# Shaping a nanobody interface with YciH

The target is the bacterial stress response translation initiation inhibitor YciH.

Target sequence: MASRTVYSTAHGRICPRCGWPDANCQCSSNRPANEPLPSRIVAKLRMEKKGRGGKMVTVIDGLPRNDEFLKELAHELKRSCGTGGTVIGGGIELRGDLRDRLREVLAQKGFTVKG

Starting nanobody, numbered sequentially along its chain: QVQLVESGGGLVQAGDSLRLSCAASGRGIDDLDHAWFRQAPGKEREFVAAISEKGYFTYYADSVRGRFTISKDNAKNTVNLRMNSLKSEDTAIYYCAADRDGDILGARRSENWAYWGQGTQVTVSS

Computed backbone of the complex, before any changes:
Amino acid sequence: MASRTVYSTAHGRICPRCGWPDANCQCSSNRPANEPLPSRIVAKLRMEKKGRGGKMVTVIDGLPRNDEFLKELAHELKRSCGTGGTVIGGGIELRGDLRDRLREVLAQKGFTVKG
Amino acid sequence: QVQLVESGGGLVQAGDSLRLSCAASGRGIDDLDHAWFRQAPGKEREFVAAISEKGYFTYYADSVRGRFTISKDNAKNTVNLRMNSLKSEDTAIYYCAADRDGDILGARRSENWAYWGQGTQVTVSS
């Protein structure tokens, strides 16, 4: 989460994670997002095929860019659906075709669900 | 090893408000899902409200929606139930429950919750 600052006489502050000067640090593109949650969240469901085997995954898009929220939501959805999954750039990916189940689960959590 | 202690119950009149608190020890409240259940005399224990580990998701029984509010106070390590517009049918022993991996969709079933407090009596007279 928080990184400690390292100082260099040649370059000023150096980011301890990536080794670049703070002015050129690339870590900010990967720092946790903390967007405030809107009063209404529209979750958009879609199917994708992944990998050589064409394994089906269900993707949930439209979610707030808030890492703590997404982690909590993903944790609850994996338990509720009995499957694996991960947070992906403002969305959640779950193994399997789970659209019917996710409509039920997300509606219970107060989402508007499309897809 | 989680211990839960409810407080704030009492005798009130219909239309009054009351706030219940559930103090947790052993773990922080932000590490557990929490719920309130209640049991009226002669009835089975029924779901009232639930709140997710970090507090982003809340659920309410239809009978209390719009009147009751569940919340977490991380500074006091408590889970609270604000009860407005109380009715005589709200009379019950109120129980705080917690679980590490509670299934919020299944929150209405008491067997899905591992830890329980001893309860606090709420009596609503007309």

Every structure and binding outcome described here comes from computation rather than experiment.

## The binder's CDR3 and CDR2 loops

The first step, G102Y+L105Y, puts two tyrosines into CDR3. The starting design has no reliable placement on YciH, so the old residues have no assignable contacts. The predicted effect on affinity is detrimental. The variant is equally hard to place, leaving no structural explanation.

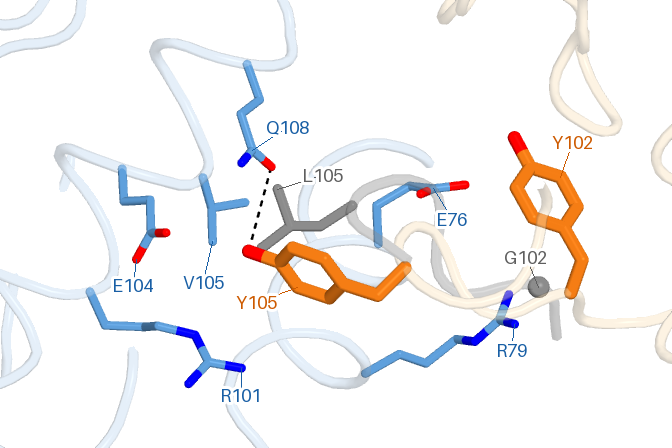
G102Y+L105Y near target Glu76, Arg79, Val105 and Gln108, with old side chains gray, new ones orange and target residues blue. These views use one predicted model apiece and draw its polar contacts as dashes; only those that persist from model to model count as bonds in the text.

D103E lengthens the binder's Asp103, whose partners are likewise unknown. Compared with the current lead, still the starting design, the variant shows a computed loss of affinity. No defined binding mode emerges to say why.

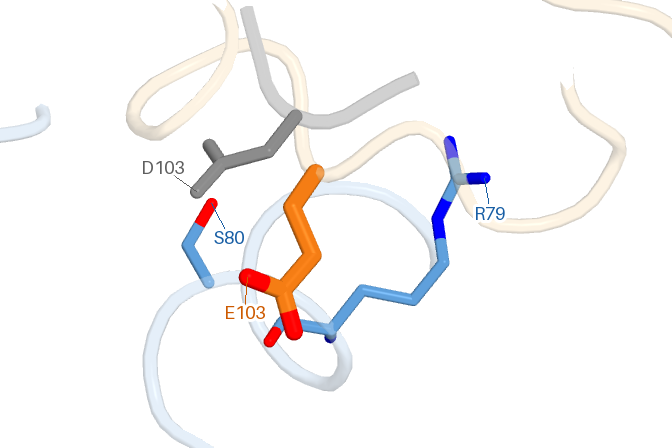
D103E beside target Arg79 and Ser80.

S52A+G102I removes the hydroxyl of Ser52 in CDR2 and gives Gly102 a branched side chain; neither has assignable contacts. For this variant, predicted affinity falls. Its placement remains uncertain, and the two swaps cannot be judged separately.

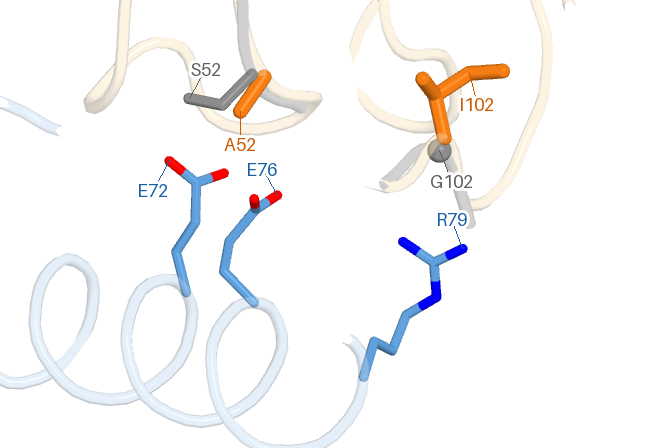
S52A+G102I near target Glu72, Glu76 and Arg79.

K54L+G102R, again made on the unplaced starting design, removes a positive charge from CDR2 and adds one to CDR3. In modelled binding the variant is improved, and it becomes the current lead. A defined complex appears: binder Leu54 rests against target Glu72 and forms a backbone hydrogen bond with it, while binder Arg102 grazes target Arg79. Leucine may suit the nonpolar stem of the glutamate, but neither swap is tested alone.

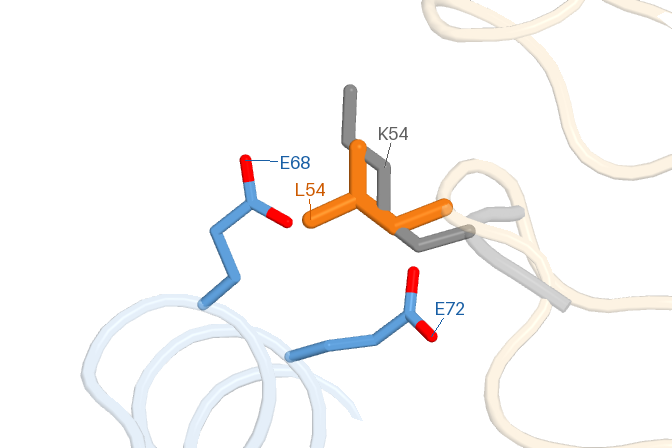
K54L beside target Glu68 and Glu72.

## Around the target's Glu72

S52G+R102E replaces the binder's Ser52, which nestles against target Glu72 and hydrogen-bonds to it, and Arg102, in light contact with target Arg79. The expected effect on affinity is severely detrimental. The complex loses its definition. A missing hydroxyl, a looser backbone or an added acid near an acidic helix could each contribute.

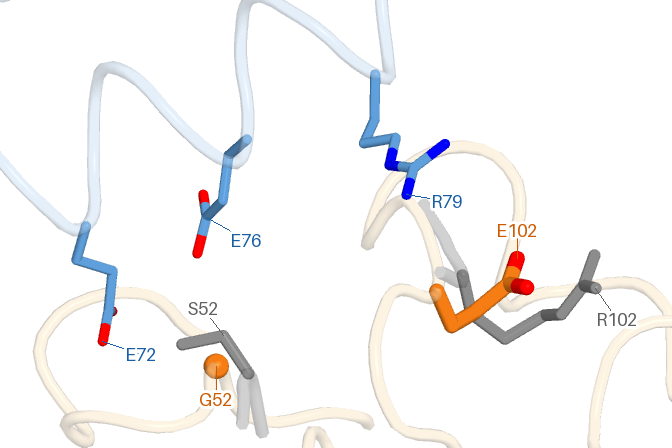
S52G+R102E near target Glu72, Glu76 and Arg79.

E53R reverses the charge of binder Glu53, which only brushes target Glu72. Compared with the current lead, this binder shows a predicted gain in affinity, and the swap is kept. Arg53 makes a backbone hydrogen bond to Glu72. No salt bridge appears, so the benefit probably reflects that bond and the removal of a negative charge beside the target's carboxylate.

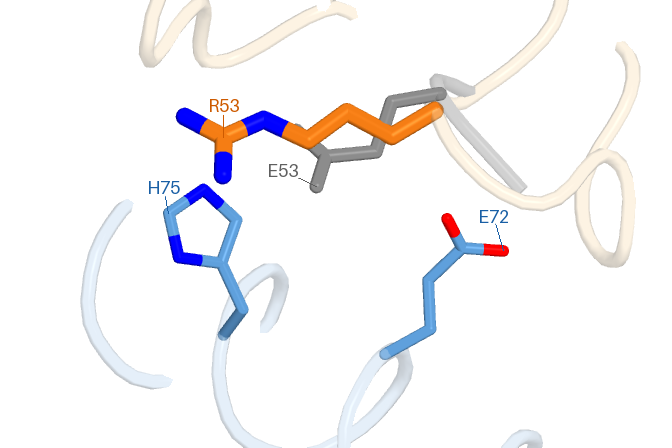
E53R beside target Glu72 and His75.

S52R+F57I alters binder Ser52, still bonded to target Glu72, and binder Phe57, which lies across target Phe69, Glu72, Leu73, Glu76 and Phe111. Computed affinity falls steeply. No dependable arrangement remains. Arginine is plausibly too large for the serine's place, and isoleucine may cover the partly hydrophobic patch less well than a flat ring.

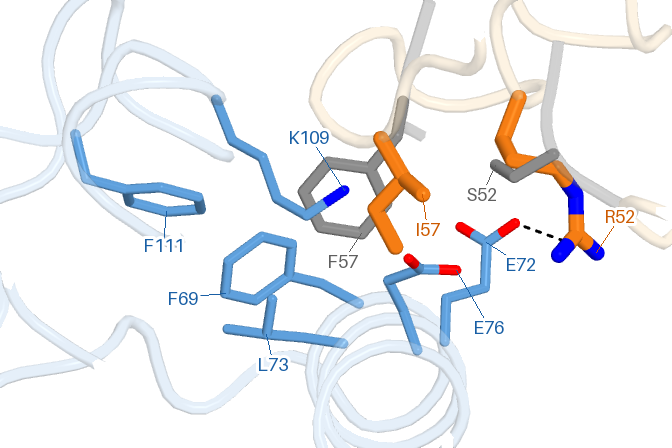
S52R+F57I among target Phe69, Glu72, Leu73, Glu76 and Phe111.

## CDR3 and the surface around target Glu76

R100K+N112D changes two CDR3 residues, Arg100 and Asn112, that have no lasting contact with YciH. Predicted binding is improved, and both swaps join the current lead. Neither new residue steadily touches the target, so contacts do not explain the gain.

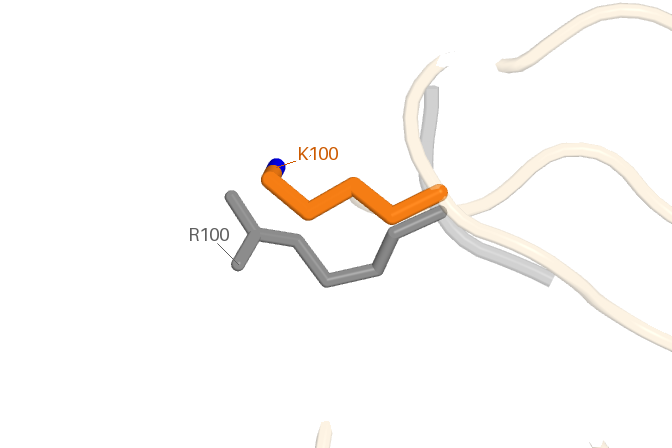
R100K, with no target residue near enough to be drawn.

S52R+I104H replaces binder Ser52, the partner of target Glu72, along with binder Ile104, which leans on target Glu76. The modelled effect on affinity is strongly detrimental. The binder no longer settles in a clear position. Both variants carrying Arg52 behave this way, which casts suspicion on it without clearing His104.

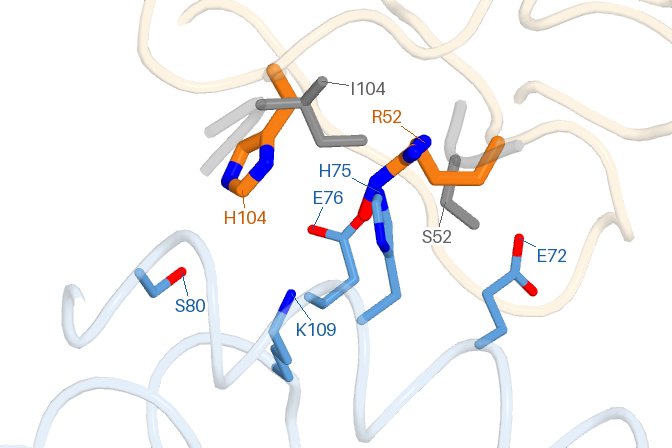
S52R+I104H near target Glu72, His75, Glu76 and Ser80.

D33R+Y59R introduces arginines into CDR1 and CDR2. Binder Asp33 sits near the like charge of target Glu76, while binder Tyr59 hydrogen-bonds to target Glu76 and Lys109 and rests against the lysine. Compared with the current lead, the variant shows a large predicted loss of affinity. Its placement becomes uncertain. Any relief of repulsion at position 33 may be outweighed by losing a tyrosine that can partner both an acid and a base.

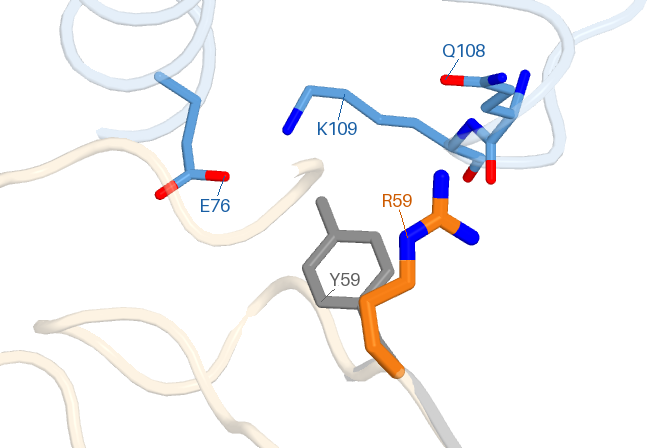
Y59R laid onto the earlier design's pose, beside target Glu76, Gln108 and Lys109.

D103E+L105I makes two conservative swaps in CDR3. Asp103 lies against target Arg79 and Ser80, hydrogen-bonding to the serine, and Leu105 meets target Val105 and Gln108. Expected affinity falls sharply. Glu103 keeps the hydrogen bond but loses its close fit with Ser80, Ile105 loses Val105, and binder Tyr59 loses its bond to target Glu76. Side-chain length and branching appear to matter here, consistent with the earlier setback for D103E alone.

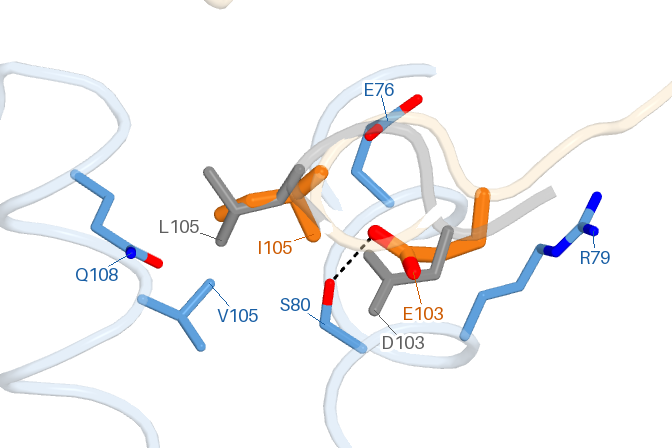
D103E+L105I near target Arg79, Ser80, Val105 and Gln108.

F57Y+D101G adds a hydroxyl to binder Phe57, on the target patch around Phe69, Leu73 and Phe111, and removes the side chain of binder Asp101, which has a backbone hydrogen bond to target Arg79. Computed binding is greatly impaired. No reliable complex forms in the model. Burying a hydroxyl may be costly, or glycine may loosen CDR3.

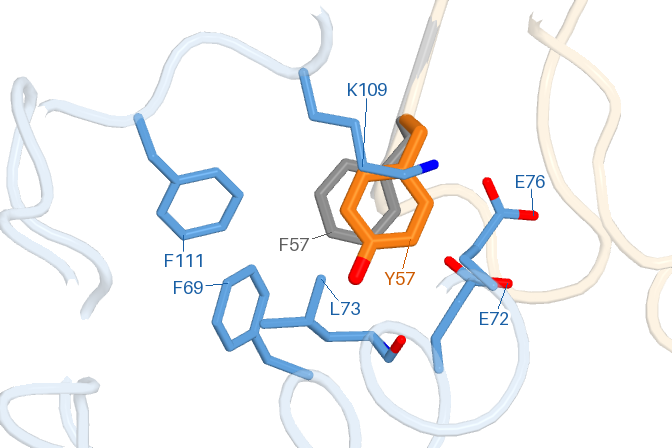
F57Y laid onto the earlier design's pose, among target Phe69, Leu73, Glu76 and Phe111.

## The target's Arg79 and Arg101

R102G+G106Y restores glycine in place of binder Arg102, which skims target Arg79, and enlarges binder Gly106, which has no persistent partner. Compared with the current lead, the variant shows a predicted gain in affinity, and both swaps are carried forward. Tyr106 hydrogen-bonds to target Arg101, and binder Gly102 and Lys100 gain backbone hydrogen bonds to Arg79. Removing one arginine may let the loop approach the other, while tyrosine extends the interface, though their shares are unknown. Meanwhile, binder Arg53 comes near the like charge of Arg79, and binder Tyr59 no longer rests against target Lys109.

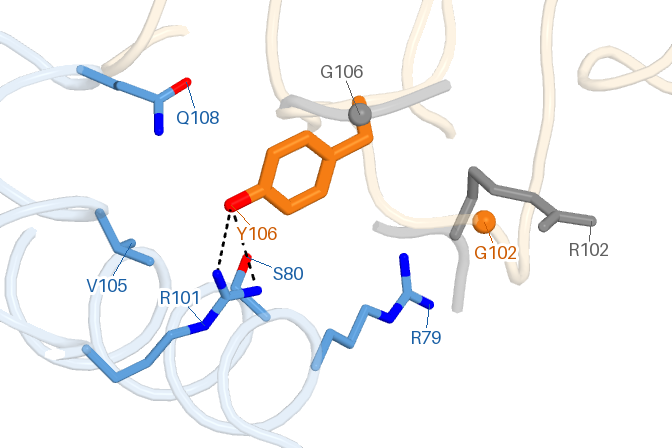
R102G+G106Y near target Arg79, Ser80, Arg101 and Val105.

R53D+Y106S replaces binder Arg53, backbone-bonded to target Glu72 and close to target Arg79, and binder Tyr106, the partner of target Arg101. Modelled affinity falls a long way. The binding mode becomes unclear. Aspartate probably restores repulsion near Glu72, and serine may be too short to reach Arg101.

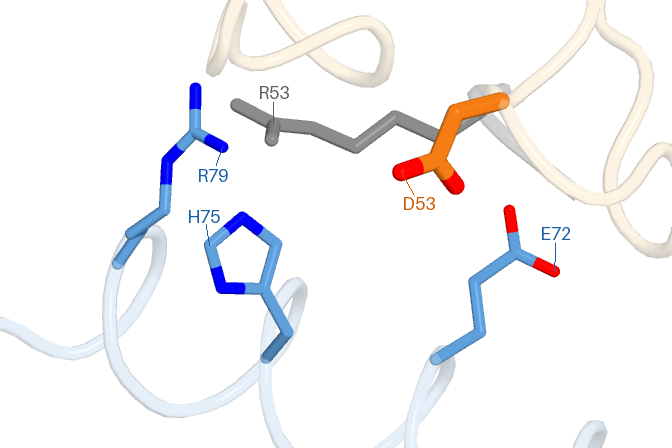
R53D beside target Glu72, His75 and Arg79.

## Binder position 104 and the CDR2 turn

I29V+I104V shortens two binder isoleucines: Ile29 in CDR1 has no regular target contact, and Ile104 now only grazes target Glu76. Predicted binding is essentially unchanged, and the current lead stays. Val104 keeps the light contact, binder Leu105 gains contact with target Lys109, and binder Tyr59 loses its bond to Glu76. These shifts may offset each other or simply matter little.

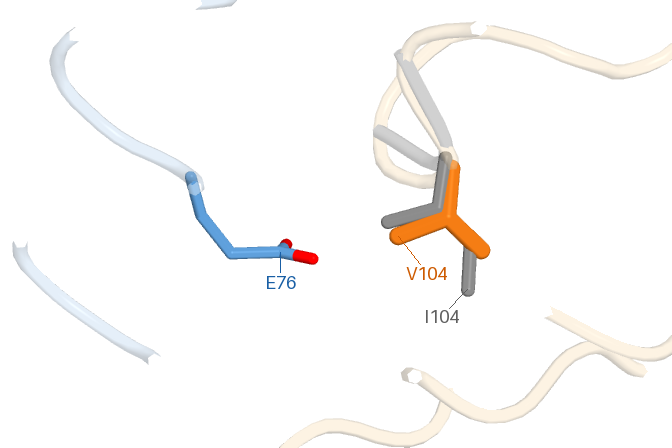
I104V beside target Glu76.

I104V alone isolates the trimming of that marginal contact with target Glu76. No appreciable effect on affinity is expected, and the swap is not kept. Valine still brushes Glu76, and binder Leu105 again reaches target Lys109. The extra carbon of isoleucine apparently contributes little.

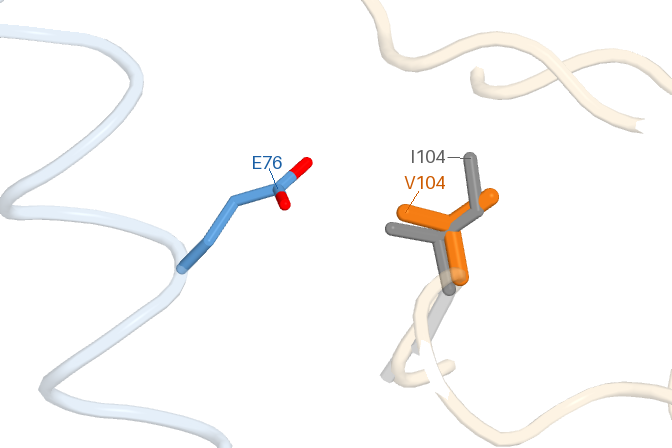
The single swap I104V, with target Glu76.

L54Q+Y56A changes the CDR2 turn. Leu54 lies against target Glu68 and Glu72; Tyr56 covers those residues plus target Leu37 and Phe69, and hydrogen-bonds to Glu68. Both make backbone hydrogen bonds to Glu72. Compared with the current lead, this binder shows a large computed loss of affinity. It can no longer be placed with assurance. Removing the broad aromatic surface is a likely cause, although the more polar Gln54 may contribute.

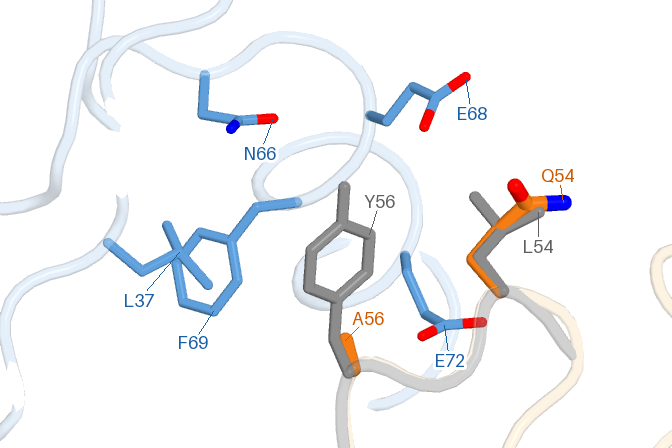
L54Q+Y56A laid onto the earlier design's pose, near target Leu37, Glu68, Phe69 and Glu72.

I104V+S110P pairs the trimming beside target Glu76 with a proline at CDR3's Ser110, which has no sustained target contact. Predicted affinity stays about level, and neither swap is retained. Val104 remains in light contact, Pro110 finds no steady partner, and binder Leu105 again meets target Lys109. The loop seems to tolerate proline here without benefiting.

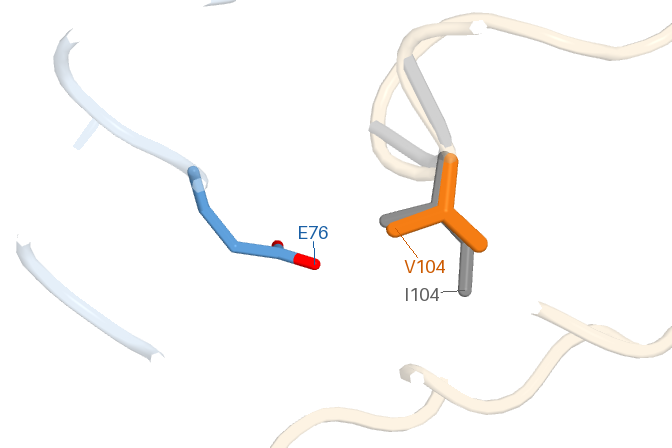
I104V from the I104V+S110P variant, beside target Glu76.

## What the YciH surface asks of a binder

The best design overall carries E53R+K54L+R100K+G106Y+N112D, with position 102 back to glycine. It has a confidently modelled interface and far better predicted binding than the start.

Final sequence: QVQLVESGGGLVQAGDSLRLSCAASGRGIDDLDHAWFRQAPGKEREFVAAISRLGYFTYYADSVRGRFTISKDNAKNTVNLRMNSLKSEDTAIYYCAADKDGDILYARRSEDWAYWGQGTQVTVSS

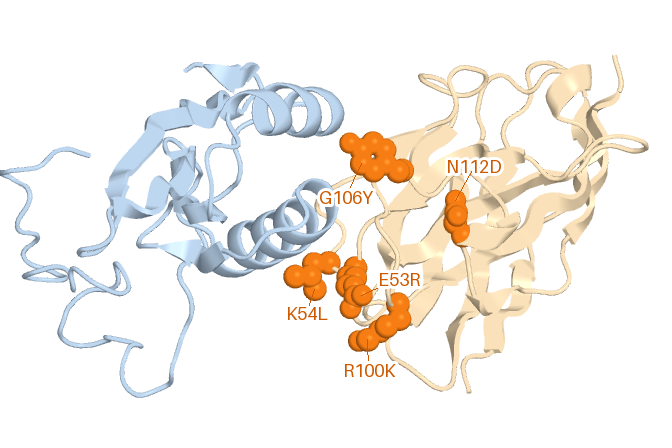
The whole final complex, with the target pale blue, the binder pale orange and side chains that differ from the start as orange spheres.

The predictions favor a CDR2 that surrounds target Glu72 with hydrogen bonds, from the small, polar Ser52 and the backbone of binder residues 53 to 56. They prefer arginine to an acid at 53, and the better designs carry leucine at 54. Binder Tyr56 and Phe57 supply aromatic surface around target Phe69, while binder Tyr59 links target Glu76 and Lys109.

In CDR3, the favored arrangement offers backbone at Lys100 and Gly102 to target Arg79, which also forms a salt bridge with Asp33 of CDR1. It sets a short acid at 103 against target Ser80, leucine at 105 against target Val105 and Gln108, and tyrosine at 106 within reach of target Arg101. Binder positions 29, 104 and 110 tolerate the swaps tried.

The predictions argue against replacing the binder's Ser52, altering its CDR2 aromatics, placing an acid at 53 or lengthening Asp103. Most of these cautions rest on paired swaps; only the preferences at 53 and 103 also have support from single ones.